The target is a bacterial putative signal-transduction protein containing cAMP-binding and CBS domains.

Target sequence: MKVRDVMTNRVDWVAPNASVVEIAKLMKSNDVGSIPVCEDMKVEGIITDRDIVLKVVAAGKTIESCIAKDIMNSNLVTVTPDQDVHEAADLMSQYQIRRLPVVDQGKMIGIVALGDLAVERIHVNEAGDALSDISQGAHH

Starting binder sequence: SAEDIRKREYSVARLNTAQQRVRRLTGNEEIDAEHEALIEALDAEKTVAEMQKLLADIKKFMASAKAKVKDEGIKAKVMKILQKAHDDIKKTLQ

Co-folded model of the target and the binder:
Amino acid sequence: MKVRDVMTNRVDWVAPNASVVEIAKLMKSNDVGSIPVCEDMKVEGIITDRDIVLKVVAAGKTIESCIAKDIMNSNLVTVTPDQDVHEAADLMSQYQIRRLPVVDQGKMIGIVALGDLAVERIHVNEAGDALSDISQGAHH
Amino acid sequence: SAEDIRKREYSVARLNTAQQRVRRLTGNEEIDAEHEALIEALDAEKTVAEMQKLLADIKKFMASAKAKVKDEGIKAKVMKILQKAHDDIKKTLQ
């Protein structure tokens, strides 16, 4: 089973100059803990709700003046659509992340979430190791 | 084929990116619903030949969206976004 078979191909993202408020609103409206930062379909970084808490709120920064570029994690973890879903599960476990951008030829074409793998685990056994790690506390 | 799948995925992603930008600029539910229908038609396992026919549907959508946007500044931005998406999809289908 390939990443393309389980990915969501409609991804909400923000531009590098998006405000923290815009990012938080998008997290709330889509019920997600992370948002990709993109320019012309290229993934430039990822921002988590934890990043906002630690890099803006805990750092005492003015929420209104912070933008995505300032707080994003530029050390990207991504997958390709042709990778096996177990590779995506291993990356989620290794980096303790729940969502991976799917990149093809430098362009983000989708996102694969831990929940997508959990649905396939109900139908296939291959996702069991990722869920086992999550239930043992290796998760977000 | 694998090439057809890749071209479809790119074309869907390009239209989805355009949809988010147009939705943010207009907030117009009719435009967004027409845009969504276009994405769904493209996502339905089309061949390259069928996707080339959808280029005419994209042009028709552009005309419909133009008629529905009153603000000339927003209209210009919307048309630029949609024209770029159309041209990028056309290029990948060649």
């Amino acid at each position: 089973m390939k990443v393309r078979d389980v990915m969501t191909n409609r991804v909400d993202w923000v531009a590098p100059n998006a405000s923290v408020v815009e990012i938080a609103k998008l997290m709330k409206s889509n019920d997600v803990g992370s948002i990709p930062v993109c320019e012309d379909m290229k993934v430039e970084g990822i921002i988590t709700d934890r990043d906002i808490v630690l890099k803006v709120v805990a750092a005492g920064k003015t929420i209104e003046s912070c933008i995505a570029k300032d707080i994003m994690n530029s050390n990207l973890v991504t997958v390709t659509p042709d990778q096996d879903v177990h590779e995506a599960a291993d990356l989620m476990s290794q980096y303790q992340i729940r969502r991976l951008p799917v990149v093809d030829q430098g362009k983000m074409i989708g996102i694969v979430a831990l929940g997508d793998l959990a649905v396939e685990r109900i139908h296939v056994n291959e996702a069991g190791d990722a869920l086992s790690d999550i239930s043992q506390g290796a998760h977000h | 084929s694998a090439e057809d799948i890749r071209k479809r995925e790119y074309s869907v992603a390009r239209l989805n990116t355009a949809q988010q930008r147009v939705r943010r600029l207009t907030g117009n539910e009719e435009i967004d619903a027409e845009h969504e229908a276009l994405i769904e038609a493209l996502d339905a396992e089309k061949t390259v030949a069928e996707m080339q026919k959808l280029l005419a549907d994209i042009k028709k959508f552009m005309a419909s969206a133009k008629a529905k946007v009153k603000d000339e500044g927003i209209k210009a931005k919307v048309m630029k976004i949609l024209q770029k998406a159309h041209d990028d999809i056309k290029k990948t289908l060649q």

Every structure and binding outcome here is predicted by computer, and none is measured.

What happens if we mutate the binder's arginine 6 to tyrosine and glutamate 9 to aspartate? The candidate ranks far below the starting design, our template. In the template, Glu9 forms a salt bridge with target Arg4 and rests against target Met7 and Ile109, while Arg6 grazes target Asp104 and Gln105. The shorter aspartate may not reach Arg4, but the candidate has no reliable pose, and neither mutation can be singled out.

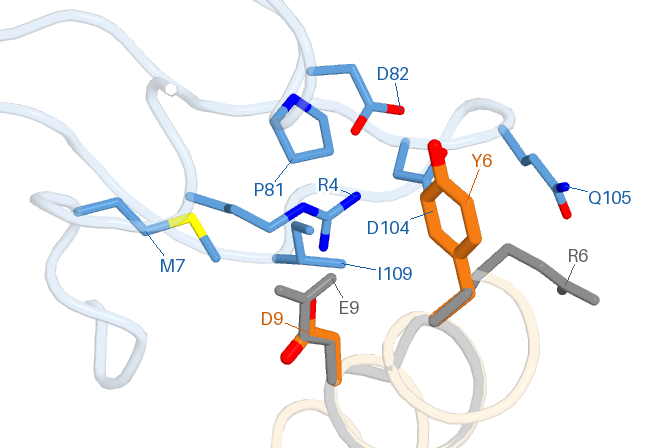
Arginine 6 to tyrosine and glutamate 9 to aspartate are overlaid on the template's pose, with old side chains gray, new ones orange, and target residues including Arg4 and Asp104 blue. These views use one predicted model apiece and draw its polar contacts as dashes; the text follows the consensus of the predictions, so the two can differ.

What about arginine 6 to glutamate alone? Predicted affinity is far lower, and the binder cannot be placed with confidence. Although Arg6 makes little contact, an acid here may be repelled by target Asp104.

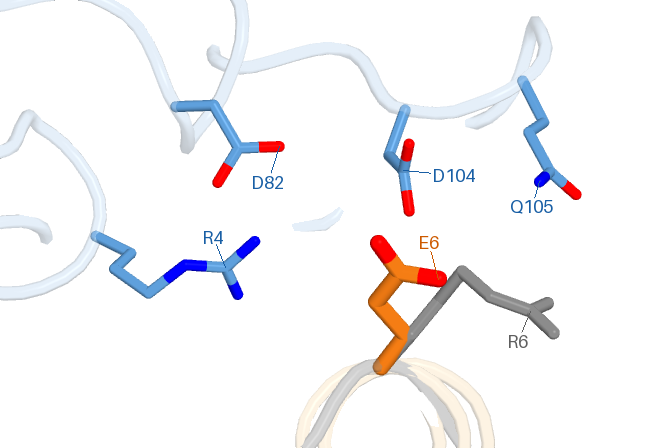
Arginine 6 to glutamate is overlaid on the template's pose near target Asp104 and Gln105.

How does the second helix take isoleucine 39 to tryptophan and glutamate 40 to tyrosine? The result is a large predicted loss. Ile39 lies against target Arg10, which Glu40 just brushes. Two bulky rings might crowd that loop, but there is no dependable pose to check.

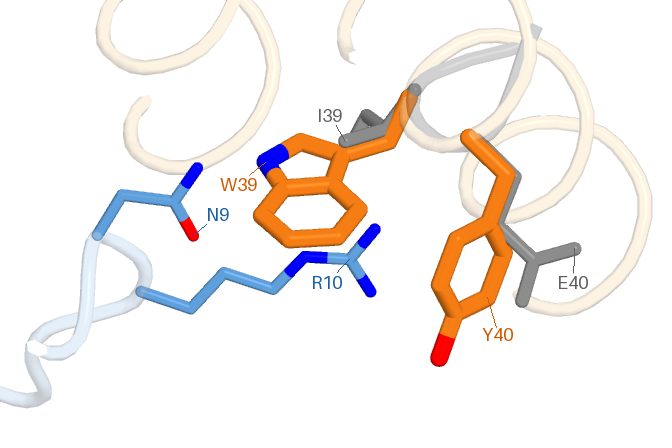
Isoleucine 39 to tryptophan and glutamate 40 to tyrosine are overlaid on the template's pose beside target Asn9 and Arg10.

And arginine 14 to tyrosine, on the first helix? This candidate scores far above the template and replaces it. Tyr14 gives up a salt bridge to target Asp40 but stays against target Met41. Meanwhile, binder Tyr10 leaves Met41 and hydrogen-bonds to the side chain and backbone of target Asp104. A ring may suit the nonpolar methionine better, and the neighbor's shift may also help.

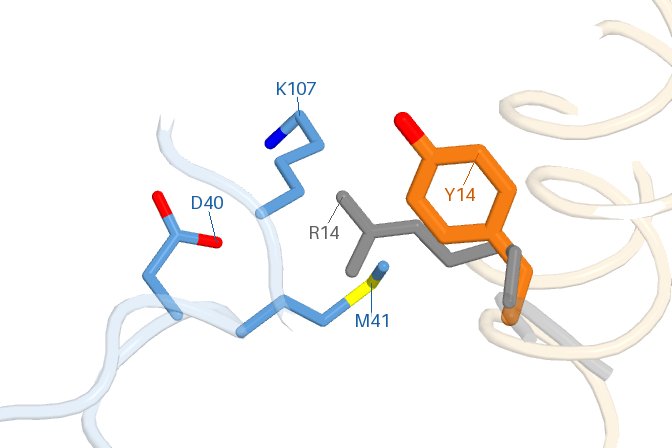
Arginine 14 to tyrosine appears with target Asp40, Met41 and Lys107.

With Tyr14 in place, what does asparagine 16 to arginine do? It ranks far lower, with no trustworthy pose. Asn16 hydrogen-bonds to target Arg10 and the backbone of target Val11. Arginine plausibly disrupts those bonds while bringing two positive charges together.

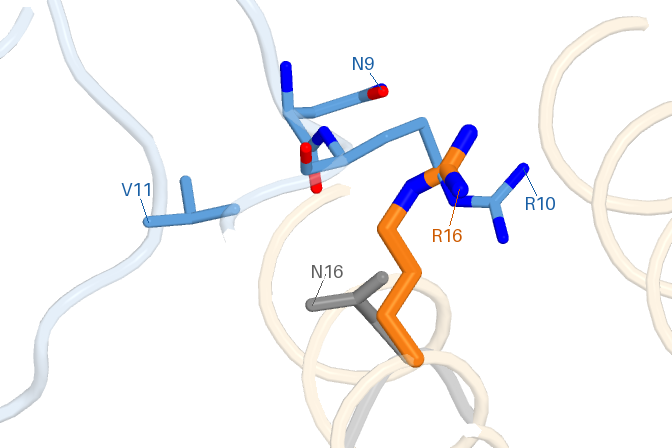
Asparagine 16 to arginine is overlaid on the template's pose by target Asn9, Arg10 and Val11.

Where does glutamate 9 to arginine land? It scores far below the template, and its placement is uncertain. The mutation removes the acid that pairs with target Arg4, probably turning attraction into repulsion.

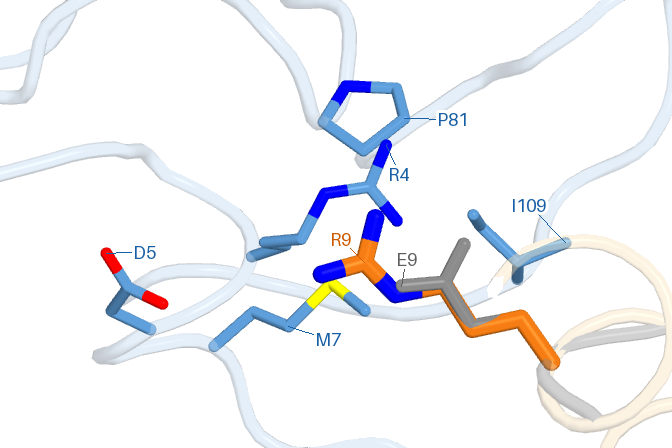
Glutamate 9 to arginine is overlaid on the template's pose near target Arg4, Met7 and Ile109.

What if asparagine 16 to arginine comes with threonine 17 to histidine? Predicted affinity is about unchanged, so the template stays. Arg16 hydrogen-bonds to target Asn9, though it sits near the like charge of target Arg10. Where Thr17 simply touches target Trp13, His17 hydrogen-bonds to it and reaches target Met41. Since Arg16 alone fares so poorly, histidine appears to compensate, perhaps through these contacts.

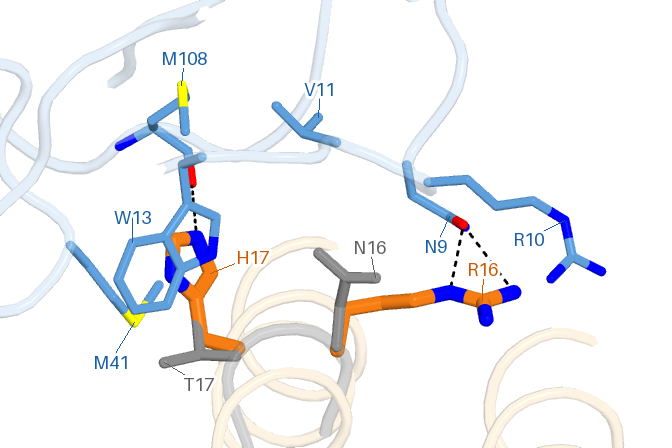
Asparagine 16 to arginine and threonine 17 to histidine appear with target Asn9, Arg10, Trp13 and Met41.

How do arginine 21 to glutamate and aspartate 43 to alanine fare? Together they give a predicted loss. Position 21 touches target Trp13 either way, whereas alanine cannot keep Asp43's hydrogen bond to target Asn9. That bond is a reasonable suspect, though the pair does not isolate it.

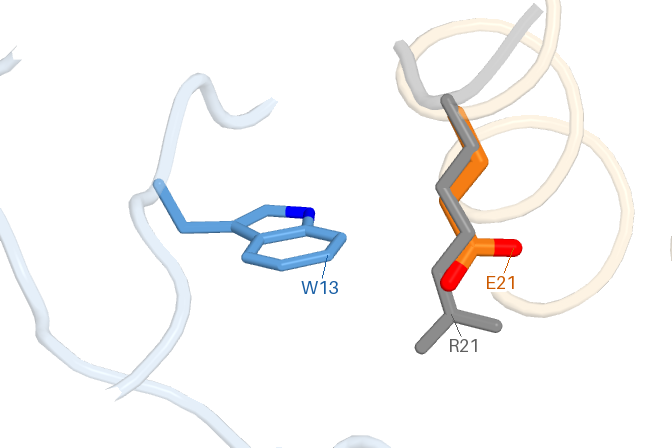
Arginine 21 to glutamate is shown beside target Trp13.

What would you expect from glutamate 9 to phenylalanine and asparagine 16 to phenylalanine? Predicted affinity is much lower, and no convincing pose emerges. These nonpolar rings can supply neither the salt bridge to target Arg4 nor the hydrogen bonds to target Arg10 and Val11, and either loss could matter.

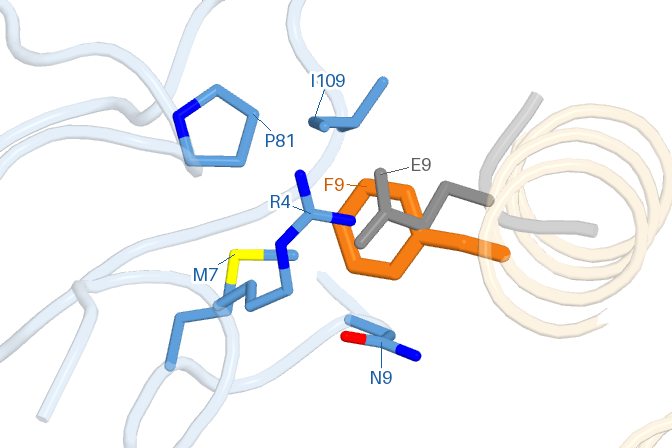
Glutamate 9 to phenylalanine is shown with target Arg4, Met7 and Ile109.

What about tyrosine 10 to phenylalanine with arginine 21 to glutamate? The candidate ranks higher and becomes the template. Phe10 loses the hydrogen bonds to target Asp104 but still lies against it and target Ile109, and adds target Gln105 and Lys107. Glu21 stays on target Trp13, joined by binder Arg24. The ring's broader contact may outweigh the lost bonds, but the credit belongs to the pair.

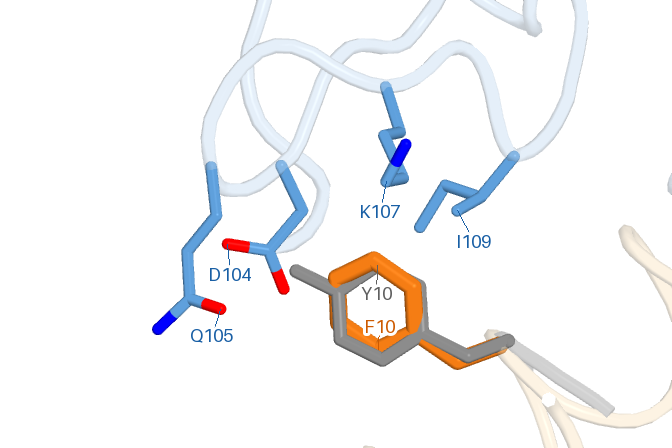
Tyrosine 10 to phenylalanine appears among target Asp104, Gln105, Lys107 and Ile109.

What follows from threonine 17 to phenylalanine? It brings a predicted gain and is carried forward. In this template, threonine touches target Trp13 and Met41. Phenylalanine keeps both and extends to target Cys38 and Met108, probably filling this hydrophobic patch more completely. Elsewhere, binder Asp43 gains a salt bridge with target Arg10, and binder Arg24 leaves Trp13.

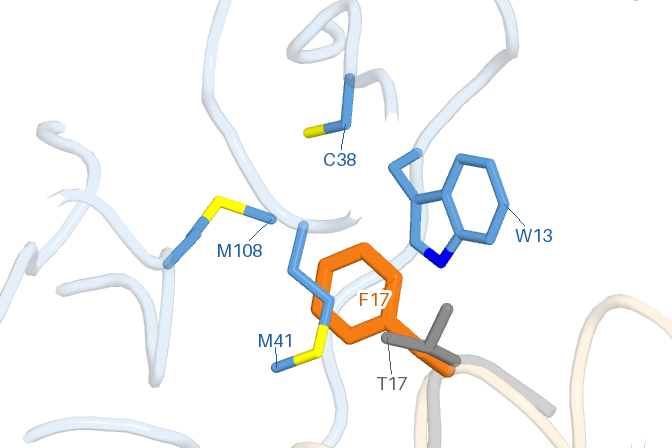
Threonine 17 to phenylalanine is shown with target Trp13, Cys38, Met41 and Met108.

How does arginine 24 to asparagine compare? It ranks about level, and the template is kept. A salt bridge to target Glu22 dwindles to a glancing contact, and binder Gln20 loses its hydrogen bond to the backbone of target Val11. Neither interaction seems decisive here.

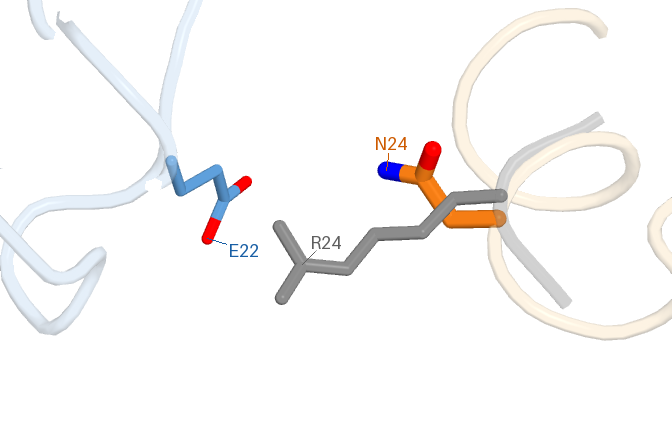
Arginine 24 to asparagine appears beside target Glu22.

And valine 12 to arginine? The candidate scores below the template. Both side chains rest on target Asn9, but binder Asp43 loses its hydrogen bond to that residue. The long, charged arginine may unsettle the fit along this loop.

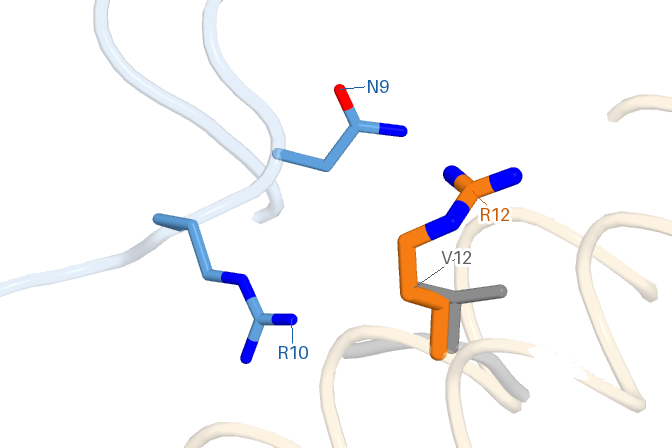
Valine 12 to arginine is shown with target Asn9 and Arg10.

What does glutamate 21 to leucine bring? The predicted loss is large. Leucine touches target Trp13 as glutamate does, and binder Arg24 returns to that ring. The contacts do not explain this result.

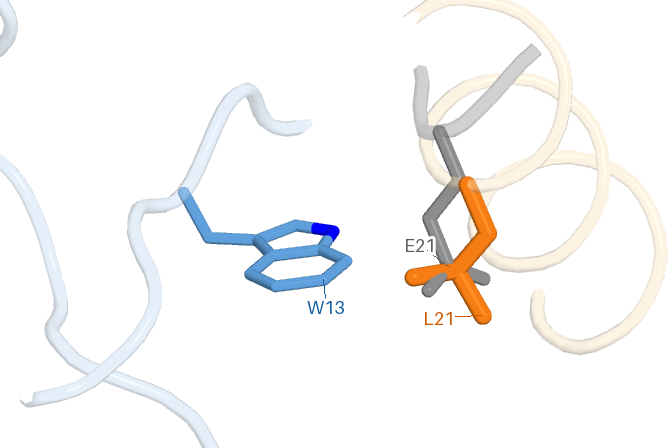
Glutamate 21 to leucine appears next to target Trp13.

Where do glutamate 9 to valine and aspartate 43 to leucine leave us? The candidate ranks far lower. Val9 stays against target Met7 and Ile109, and its backbone hydrogen-bonds to target Asn9, but the salt bridge to target Arg4 is gone. Leu43 gives up Asp43's bonds to target Asn9 and Arg10. Binder Asn16, Gln19 and Glu40 make new polar contacts with Arg10, apparently too little to offset the two mutations.

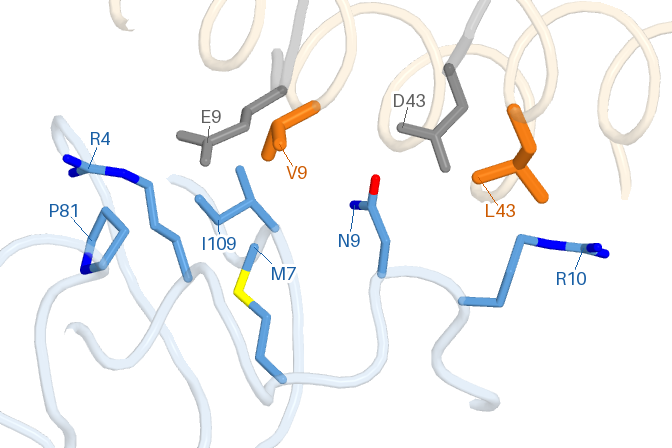
Glutamate 9 to valine and aspartate 43 to leucine appear with target Arg4, Met7, Asn9 and Arg10.

What about phenylalanine 17 to methionine? Predicted affinity is lower. Methionine keeps target Trp13 and Met41 but misses target Cys38 and Met108, and binder Tyr14 slips off target Lys107. This suggests that the patch prefers a broad ring to a flexible nonpolar chain.

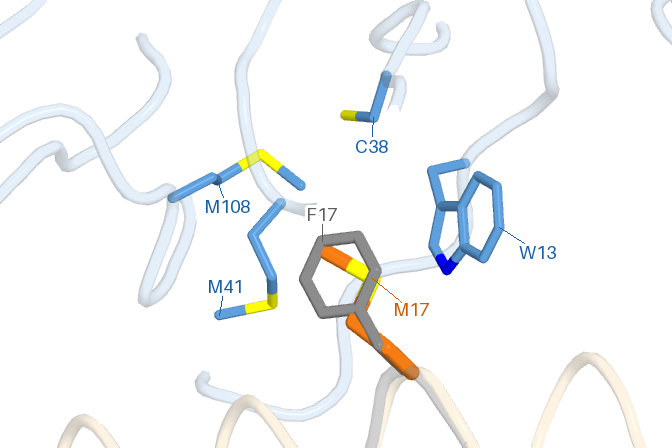
Phenylalanine 17 to methionine is shown among target Trp13, Cys38, Met41 and Met108.

How do tyrosine 14 to arginine and phenylalanine 17 to serine turn out? They score below the template. Arg14 regains its salt bridge with target Asp40, but the small Ser17 touches only target Trp13. Binder Phe10 also shifts toward target Met41, leaving target Asp104, Gln105 and Ile109. The restored bridge seems a poor trade for the aromatic contacts, though each mutation's share is unknown.

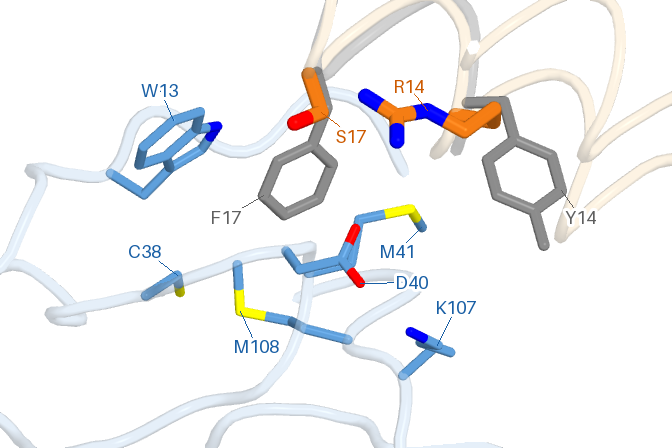
Tyrosine 14 to arginine and phenylalanine 17 to serine appear with target Trp13, Asp40 and Met41.

The best design overall carries tyrosine 10 to phenylalanine, arginine 14 to tyrosine, threonine 17 to phenylalanine and arginine 21 to glutamate. It ranks far above the start, with a confidently predicted interface.

Its sequence: SAEDIRKREFSVAYLNFAQQEVRRLTGNEEIDAEHEALIEALDAEKTVAEMQKLLADIKKFMASAKAKVKDEGIKAKVMKILQKAHDDIKKTLQ

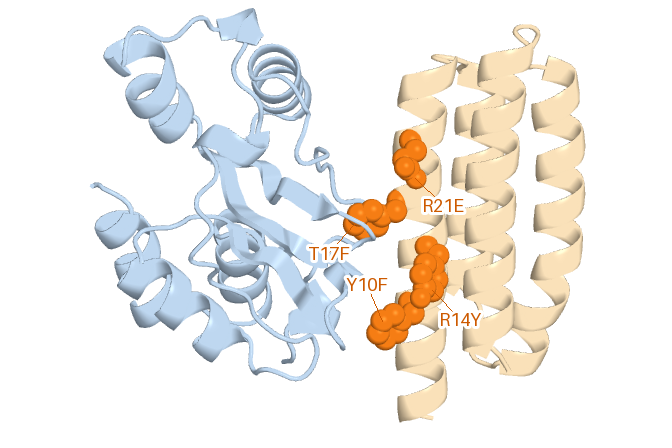
The whole complex is shown with the target pale blue, the binder pale orange, and side chains that differ from the start as orange spheres.

So what does this target want from a binder? The predictions favor aromatic side chains along the first helix: Tyr14 against target Met41 and Lys107, and Phe17 over target Trp13, Cys38, Met41 and Met108. They also favor Phe10, beside target Asp104 and Ile109, together with Glu21 on Trp13.

Around these rings, they favor keeping acids that face the target's arginines, with Glu9 at Arg4 and Asp43 at Arg10 and Asn9, although the evidence for Asp43 comes only from paired mutations. The salt bridge from binder position 24 appears dispensable.

On the binder, the predictions disfavor glutamate at 6, arginine at 9 or 12, arginine at 16 without histidine at 17, methionine in place of Phe17, leucine at 21, and paired bulky rings at 39 and 40.